Editing a minibinder against an actinomycete protein

The target is a pyridoxamine 5'-phosphate oxidase N-terminal domain-containing protein from Actinomycetes.

Target sequence: MNAQRPRKDEEDPASGAGPAGGTPAAPFDPRALLAEARLGVLATIKADGRPQLSPVMPFYDRDTDTLHVSMTEGRAKTANLRRDPRASLEVTGPDGREWATAEGTAELVGPGTDPHGAEVDALVEYYRRAAGEHPDWDEYRATMVTDRRVLMTMKVDHVYGARLG

Starting binder: QERFELTPEQFDVLEDALDIVDPDDDDGENIFDLTEHFARHGFSEPLIRYLVGQIMRILRKIRRIQEQQQ

Co-folded model of the target and the binder:
């Protein structure tokens, strides 16, 4: 009851003991939402400084605290990031009650011209982590070259979000 | 941890869907095109409803923001 707690980074089950007989709900964790989300909105900076918004499939790597997005060379978002690598990526929970935004500086790898080069290797490793084993890696590698695919990786510098309701 | 799991083939189909949709297209057109796209690739009806719903929420959000910036 009295908050003579010396630490704030750890919660014991005994703190705030509720008559409900259960552990209080965990605080909202925006990184957990980044890890769950399969769809999001990427914000990039246009030449005139206004944001450009694009639907994307993000993959959050919790071990490295990085967000990854596969995109095509020549898209507006890709051109924006080559000019100004600052980006924000927003995700929303499945019922619309939670959201998170991650901010950082993007690195772009690709497009590769060699299906067995480092640029395409990076896309293969991204795919393996995000989706699993591709049924035909040779076809995937050729497609990444033909489609001029680019891998965006963004270290998360800041993350914020909320649960609504 | 995840609300749904996709096979690698389903992941490809979803990535392609994001190339198909246009925030400026009519909602009915986007809904029909997405539903047909997922159905042709054998997605279950519950998964189709879920994914189409999620994509359409994103498209409507983007469209609304872009219209306010005009």
């Amino acid at each position: 009851m009295n908050a003579q707690r010396p630490r704030k980074d750890e919660e014991d089950p005994a703190s705030g003991a509720g008559p409900a007989g259960g552990t209080p709900a965990a605080p909202f964790d925006p990184r957990a939402l980044l890890a769950e989300a399969r769809l999001g909105v990427l914000a990039t900076i246009k030449a005139d400084g206004r944001p450009q918004l694009s639907p994307v499939m993000p993959f959050y790597d919790r071990d490295t605290d990085t967000l990854h997005v596969s995109m095509t060379e020549g898209r507006a978002k890709t051109a924006n990031l080559r000019r100004d690598p600052r980006a924000s990526l927003e995700v929303t929970g499945p019922d619309g009650r939670e959201w998170a935004t991650a901010e950082g500086t993007a690195e772009l790898v690709g497009p590769g011209t060699d299906p067995h080069g480092a640029e395409v290797d990076a896309l293969v490793e991204y795919y393996r982590r995000a989706a699993g084993e591709h049924p035909d890696w040779d076809e995937y590698r050729a497609t990444m070259v033909t489609d001029r695919r680019v891998l965006m990786t963004m270290k998360v510098d800041h993350v914020y979000g909320a649960r609504l309701g | 941890q995840e609300r749904f799991e996709l096979t690698p083939e389903q992941f490809d189909v979803l990535e392609d869907a994001l190339d198909i949709v246009d925030p400026d297209d009519d909602d009915g057109e986007n809904i029909f095109d997405l539903t047909e796209h997922f159905a042709r690739h054998g997605f279950s009806e519950p998964l189709i409803r879920y994914l189409v719903g999620q994509i359409m929420r994103i498209l409507r959000k983007i469209r609304r923001i872009q219209e306010q910036q005009q």

All structures and binding effects here are computed predictions, still to be confirmed by experiment.

Variant 1. The starting binder, our first incumbent, receives F11→W, E15→Q and I58→L. F11 lies against target M57, Y127, A130 and A131; E15 hydrogen-bonds to target Y126 and pairs with R149; I58 rests on target L39 and P55. Predicted binding is essentially unchanged, so the incumbent stays. W11 adds target Y126 and L58 adds G40, while Q15 loses the salt bridge. Gains and losses may cancel.

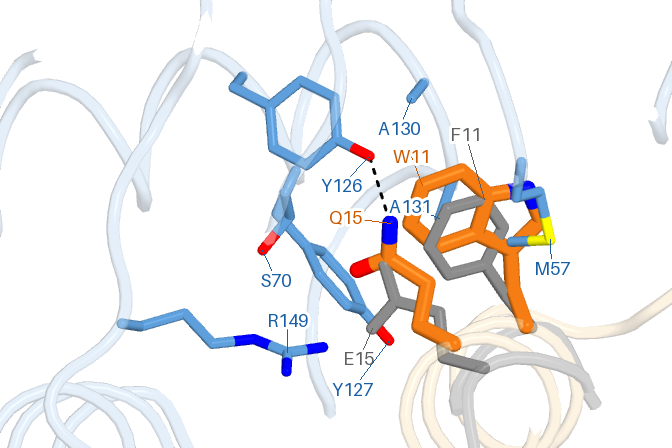
F11→W and E15→Q near target M57, Y126, Y127 and R149, with old side chains gray, new ones orange and target residues blue. Each close-up shows one of several predicted models, with close polar atoms joined by dashes; some don't hold up in repeat predictions, and the text doesn't count them.

Variant 2. L14→R replaces a helix 1 leucine touching target L39 and M57. The edit is predicted to weaken binding greatly and is discarded. No reliable bound arrangement emerges, probably because this hydrophobic patch accommodates a long, charged side chain poorly.

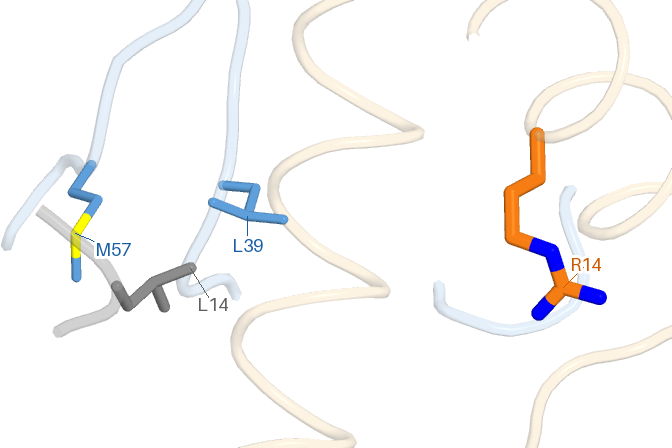
L14→R, overlaid on the earlier pose beside target L39 and M57.

Variant 3. R3→D, I62→M and Q69→E come together. Binder R3 has no stable contact, I62 in helix 3 covers target V41, L53 and S54, and Q69 hydrogen-bonds to target R50. The modelled interaction gets weaker, and the incumbent remains. M62 exchanges V41 and S54 for P55, and E69 only grazes R50. Either loss could be responsible.

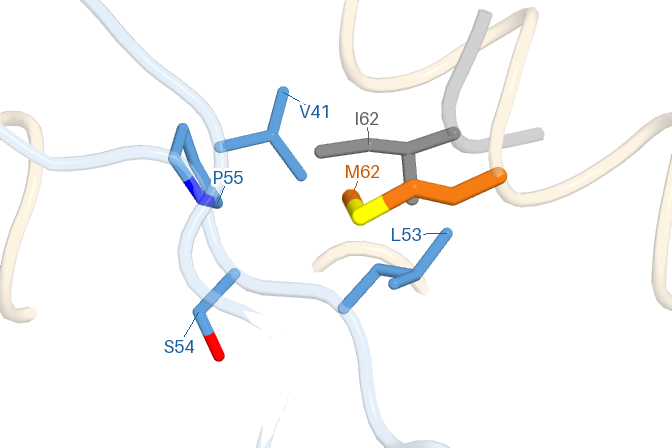
I62→M with target V41, L53, S54 and P55.

Variant 4. L59→G removes a side chain that brushes target P55, and I62→K puts a charge against target V41, L53 and S54. The pair is expected to reduce affinity and is dropped. The binder shifts, its R3 reaches target E36, and K62 retains only L53. Lost hydrophobic packing may matter, as may glycine's tendency to loosen helices.

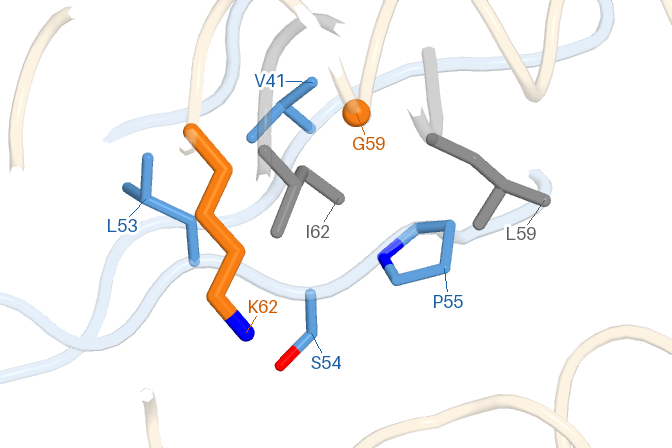
I62→K and L59→G beside target V41, L53, S54 and P55.

Variant 5. D19→E lengthens an acid paired with target R75, while K61→R changes a base at the fringe of target E90 and T92. Predicted binding is improved, making this the incumbent. E19 hydrogen-bonds to target T72 and R75, touches M71 and pairs with K77; R61 forms a salt bridge with target E90. Extra reach plausibly helps both, though their contributions cannot be separated.

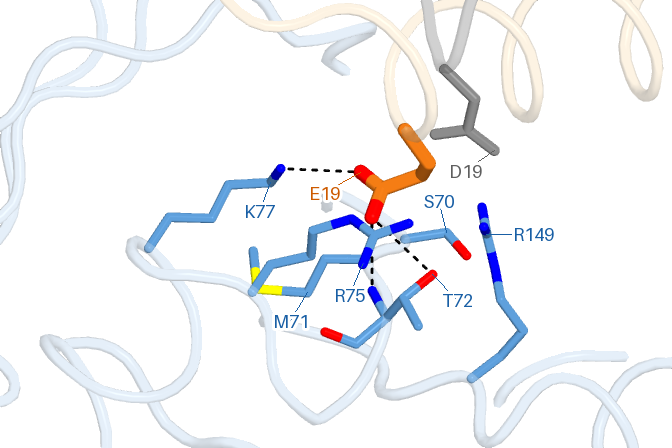
D19→E among target M71, T72, R75 and K77.

Variant 6. E15→K reverses the charge of a residue contacting target M57, Y126 and R149. This is predicted to weaken binding, so E15 stays. K15 loses the packing and the Y126 hydrogen bond and sits near the positive R149, which also loses its salt bridge to binder D16. Repulsion likely contributes.

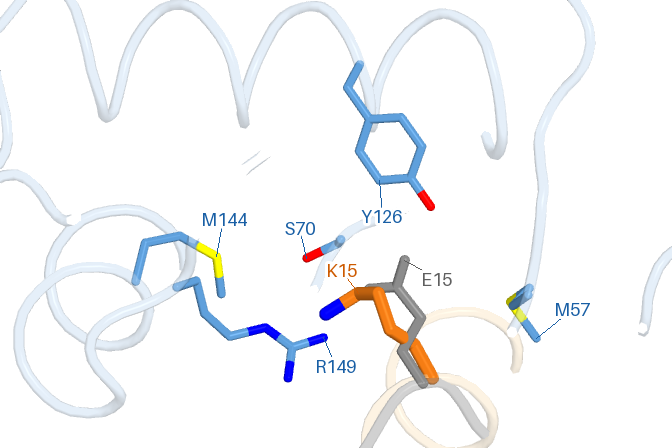
E15→K near target M57, Y126 and R149.

Variant 7. The edits are R3→I, D12→E and L18→Y. Binder R3 lacks a steady partner, D12 contacts target Y127 and H134, and L18 nestles among target L39, P55, V56 and M57. Predicted binding is reduced, and none is kept. E12 holds H134 but trades Y127 for Y140. Y18 keeps its neighbors and adds a hydrogen bond to target R38's backbone, yet its ring may be too bulky.

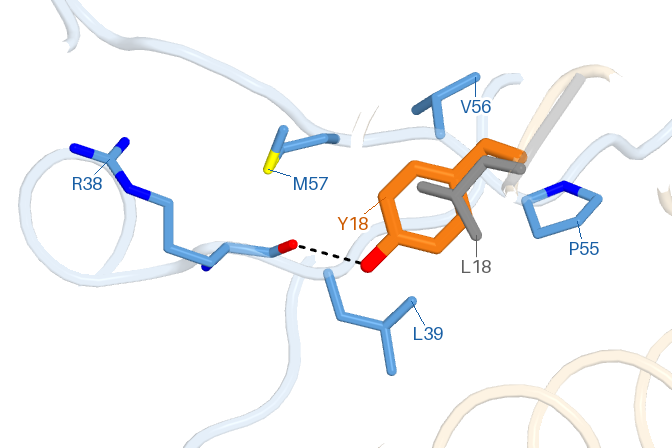
L18→Y with target R38, L39, P55, V56 and M57.

Variant 8. L14→E accompanies P23→K. Binder L14 now rests on target M57, while the loop residue P23 skims target L53 and P55. The modelled interaction gets much weaker, leaving the incumbent in place. The complex cannot be placed with confidence. As with arginine, charge at position 14 is suspect, although losing the proline could also matter.

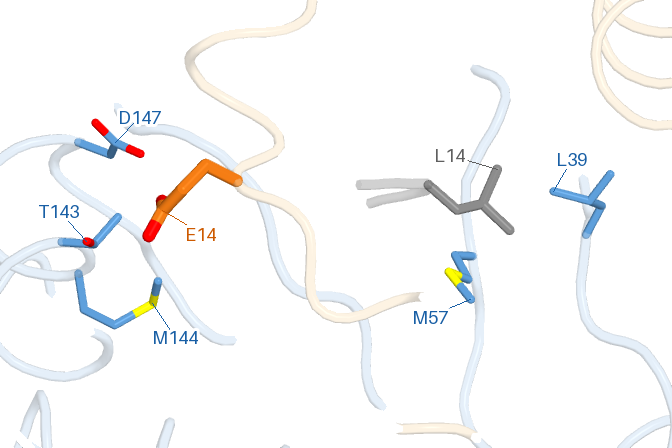
L14→E, overlaid on the earlier pose near target L39, M57 and D147.

Variant 9. E15→Q, now alone, neutralizes the acid that contacts target M57, Y126 and R149. It is expected to enhance affinity and is carried forward. Q15 keeps M57 and the Y126 hydrogen bond. Binder E19 leaves target M71 and pairs with R75 and R149, while binder D16 no longer crowds target D147. With E19 available to serve R149, a neutral residue at 15 may balance the local charges better.

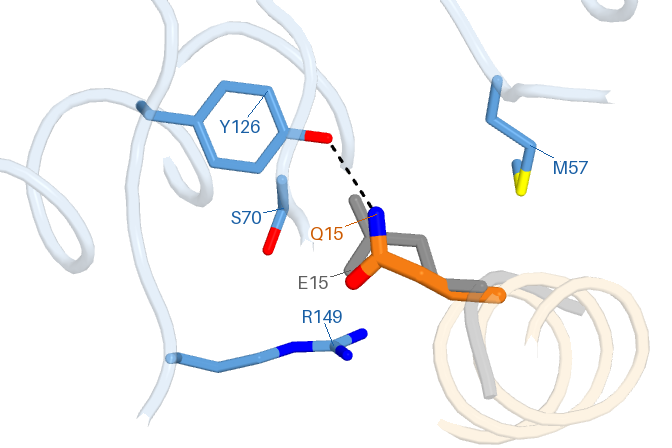
E15→Q beside target M57, Y126 and R149.

Variant 10. Q54→E and I58→V alter helix 3, where Q54 grazes target L39 and I58 sits on target L39 and P55. The modelled interaction gets stronger, and both join the incumbent. Their own contacts are unchanged, though binder F4 gains a backbone hydrogen bond to target R38 and E19 loses one to target T72. Valine may fit more comfortably, but the contacts offer no clear explanation.

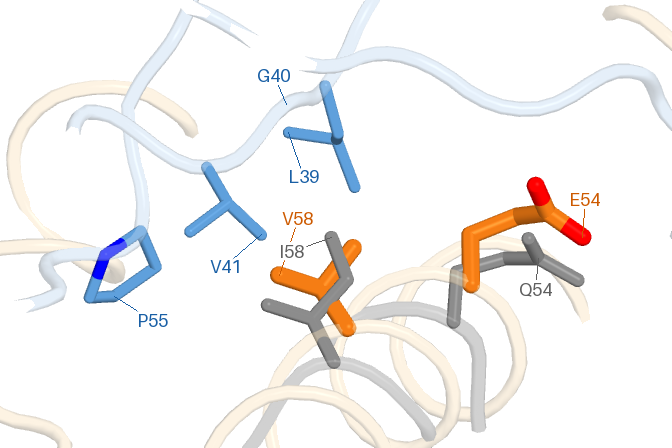
I58→V and Q54→E with target L39, G40, V41 and P55.

Variant 11. Next come R3→Q, F4→P and I55→V. Binder R3 hydrogen-bonds to target E36's backbone, F4's backbone binds target R38, and I55 brushes target L39. The trio is predicted to strengthen binding and becomes the incumbent. Those contacts persist and Q3 also lies against R38, although binder Q15 loses a hydrogen bond to target R149. Removing a positive charge beside R38 could help, as could stiffening the loop with proline.

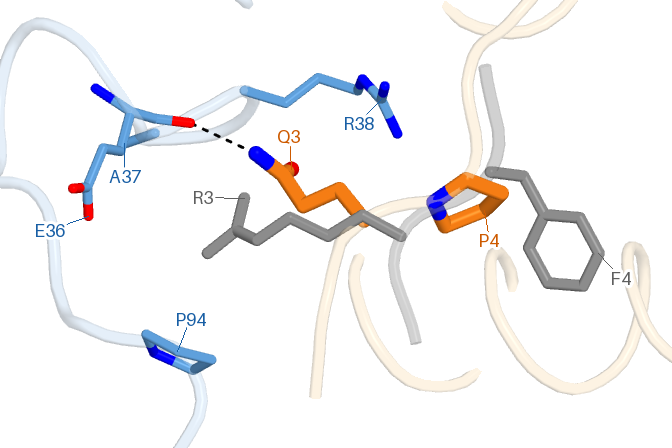
R3→Q and F4→P near target E36, A37 and R38.

Variant 12. V58→H, L59→F and Q66→F place rings along helix 3. V58 touches target L39 and P55, L59 touches P55, and Q66 skims target L53. Predicted binding is sharply reduced, so the edits are dropped. H58 hydrogen-bonds to L39's backbone but leaves P55, F59 stays on P55, and F66 finds no lasting partner. Binder I62 loses target S54 and P55, suggesting that added bulk disturbs the helix's seating.

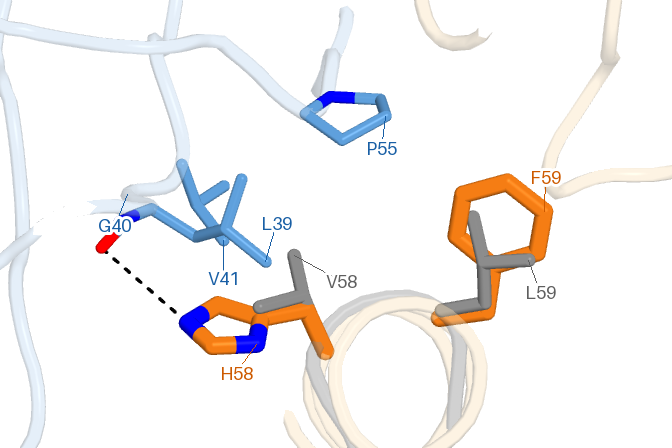
V58→H and L59→F against target L39, G40, V41 and P55.

Variant 13. F43→L and R57→A change binder residues with no consistent target contact. Predicted binding is about the same, and the incumbent stands. Neither replacement engages the target, which probably explains the indifference, although binder R61 gains a hydrogen bond to target T92.

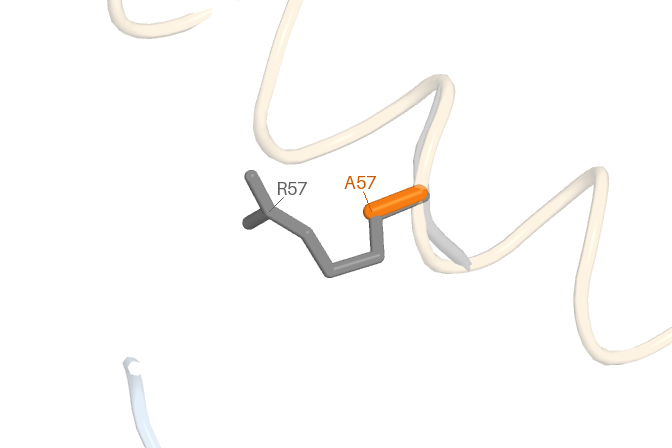
R57→A, with no target residue close enough to be drawn.

Variant 14. P8→F, L14→W and Q15→L all fall in helix 1. P8 contacts target Y127, L14 touches target R38 and M57, and Q15 touches M57 and hydrogen-bonds to target Y126. The set is expected to reduce affinity severely and is discarded. With no dependable model of the complex, crowding by the rings and loss of the polar amide remain only possible explanations.

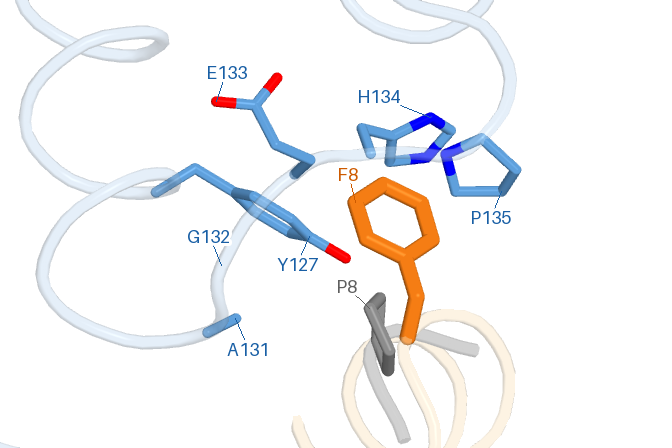
P8→F, overlaid on the earlier pose near target Y127, A131, H134 and P135.

Variant 15. L18→F enlarges the leucine surrounded by target L39, P55, V56 and M57. The modelled interaction becomes far weaker, so leucine stays. F18 touches the same residues, and contacts alone cannot explain the loss. Together with the tyrosine variant, it suggests that this site fits leucine's shape better than a flat ring.

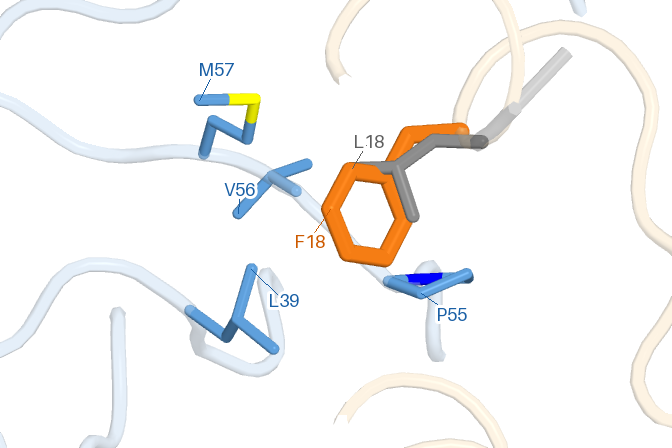
L18→F among target L39, P55, V56 and M57.

Variant 16. Q3→M, L14→F and I62→Q are combined. Q3 contacts target E36 and R38, L14 touches target R38 and M57, and I62 covers target V41, L53, S54 and P55. These edits are predicted to weaken binding substantially and are not kept. The binder moves: M3 loses E36, F14 exchanges R38 for L39, and Q62 touches only Q52 and L53, hydrogen-bonding to the latter's backbone. Binder P4 and L6 also release target R38. One new hydrogen bond apparently cannot offset these losses.

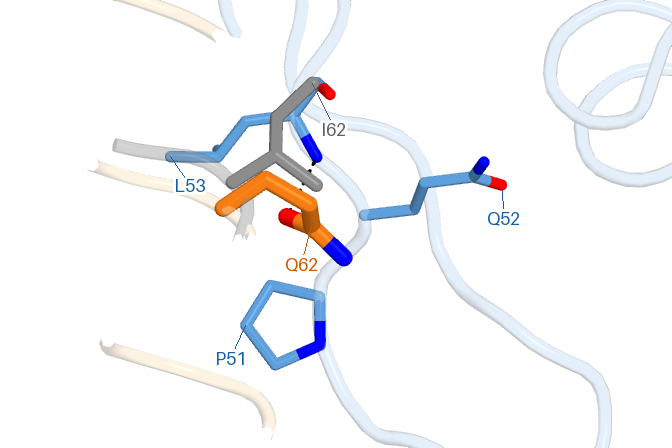
I62→Q near target P51, Q52 and L53, with the old binder overlaid on the new pose.

The best design is variant 11, carrying R3→Q, F4→P, E15→Q, D19→E, Q54→E, I55→V, I58→V and K61→R. Its interface is modelled confidently, and its predicted binding is far stronger than the starting binder's.

Final binder: QEQPELTPEQFDVLQDALEIVDPDDDDGENIFDLTEHFARHGFSEPLIRYLVGEVMRVLRRIRRIQEQQQ

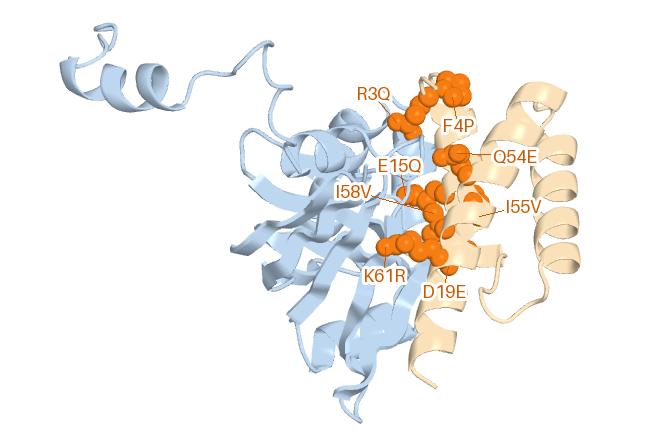
The final complex, with the target pale blue, the binder pale orange and side chains that differ from the start as orange spheres.

The predictions favor an aliphatic core: binder L14 and L18 against the target's L39–M57 surface, and V58 and I62 over target L39, V41, L53 and P55. Binder P8, F11 and D12 hold the region around target Y127. At the polar edges, the favored designs have a neutral amide at 15 for target Y126, glutamate at 19 for target R75 and R149, arginine at 61 for target E90, and Q3 and P4 beside target E36 and R38. The predictions argue against charge at 14, lysine at 15 and aromatic rings at 18. Less certainly, since other edits came along, they also disfavor rings at 14 or 58 and replacing I62.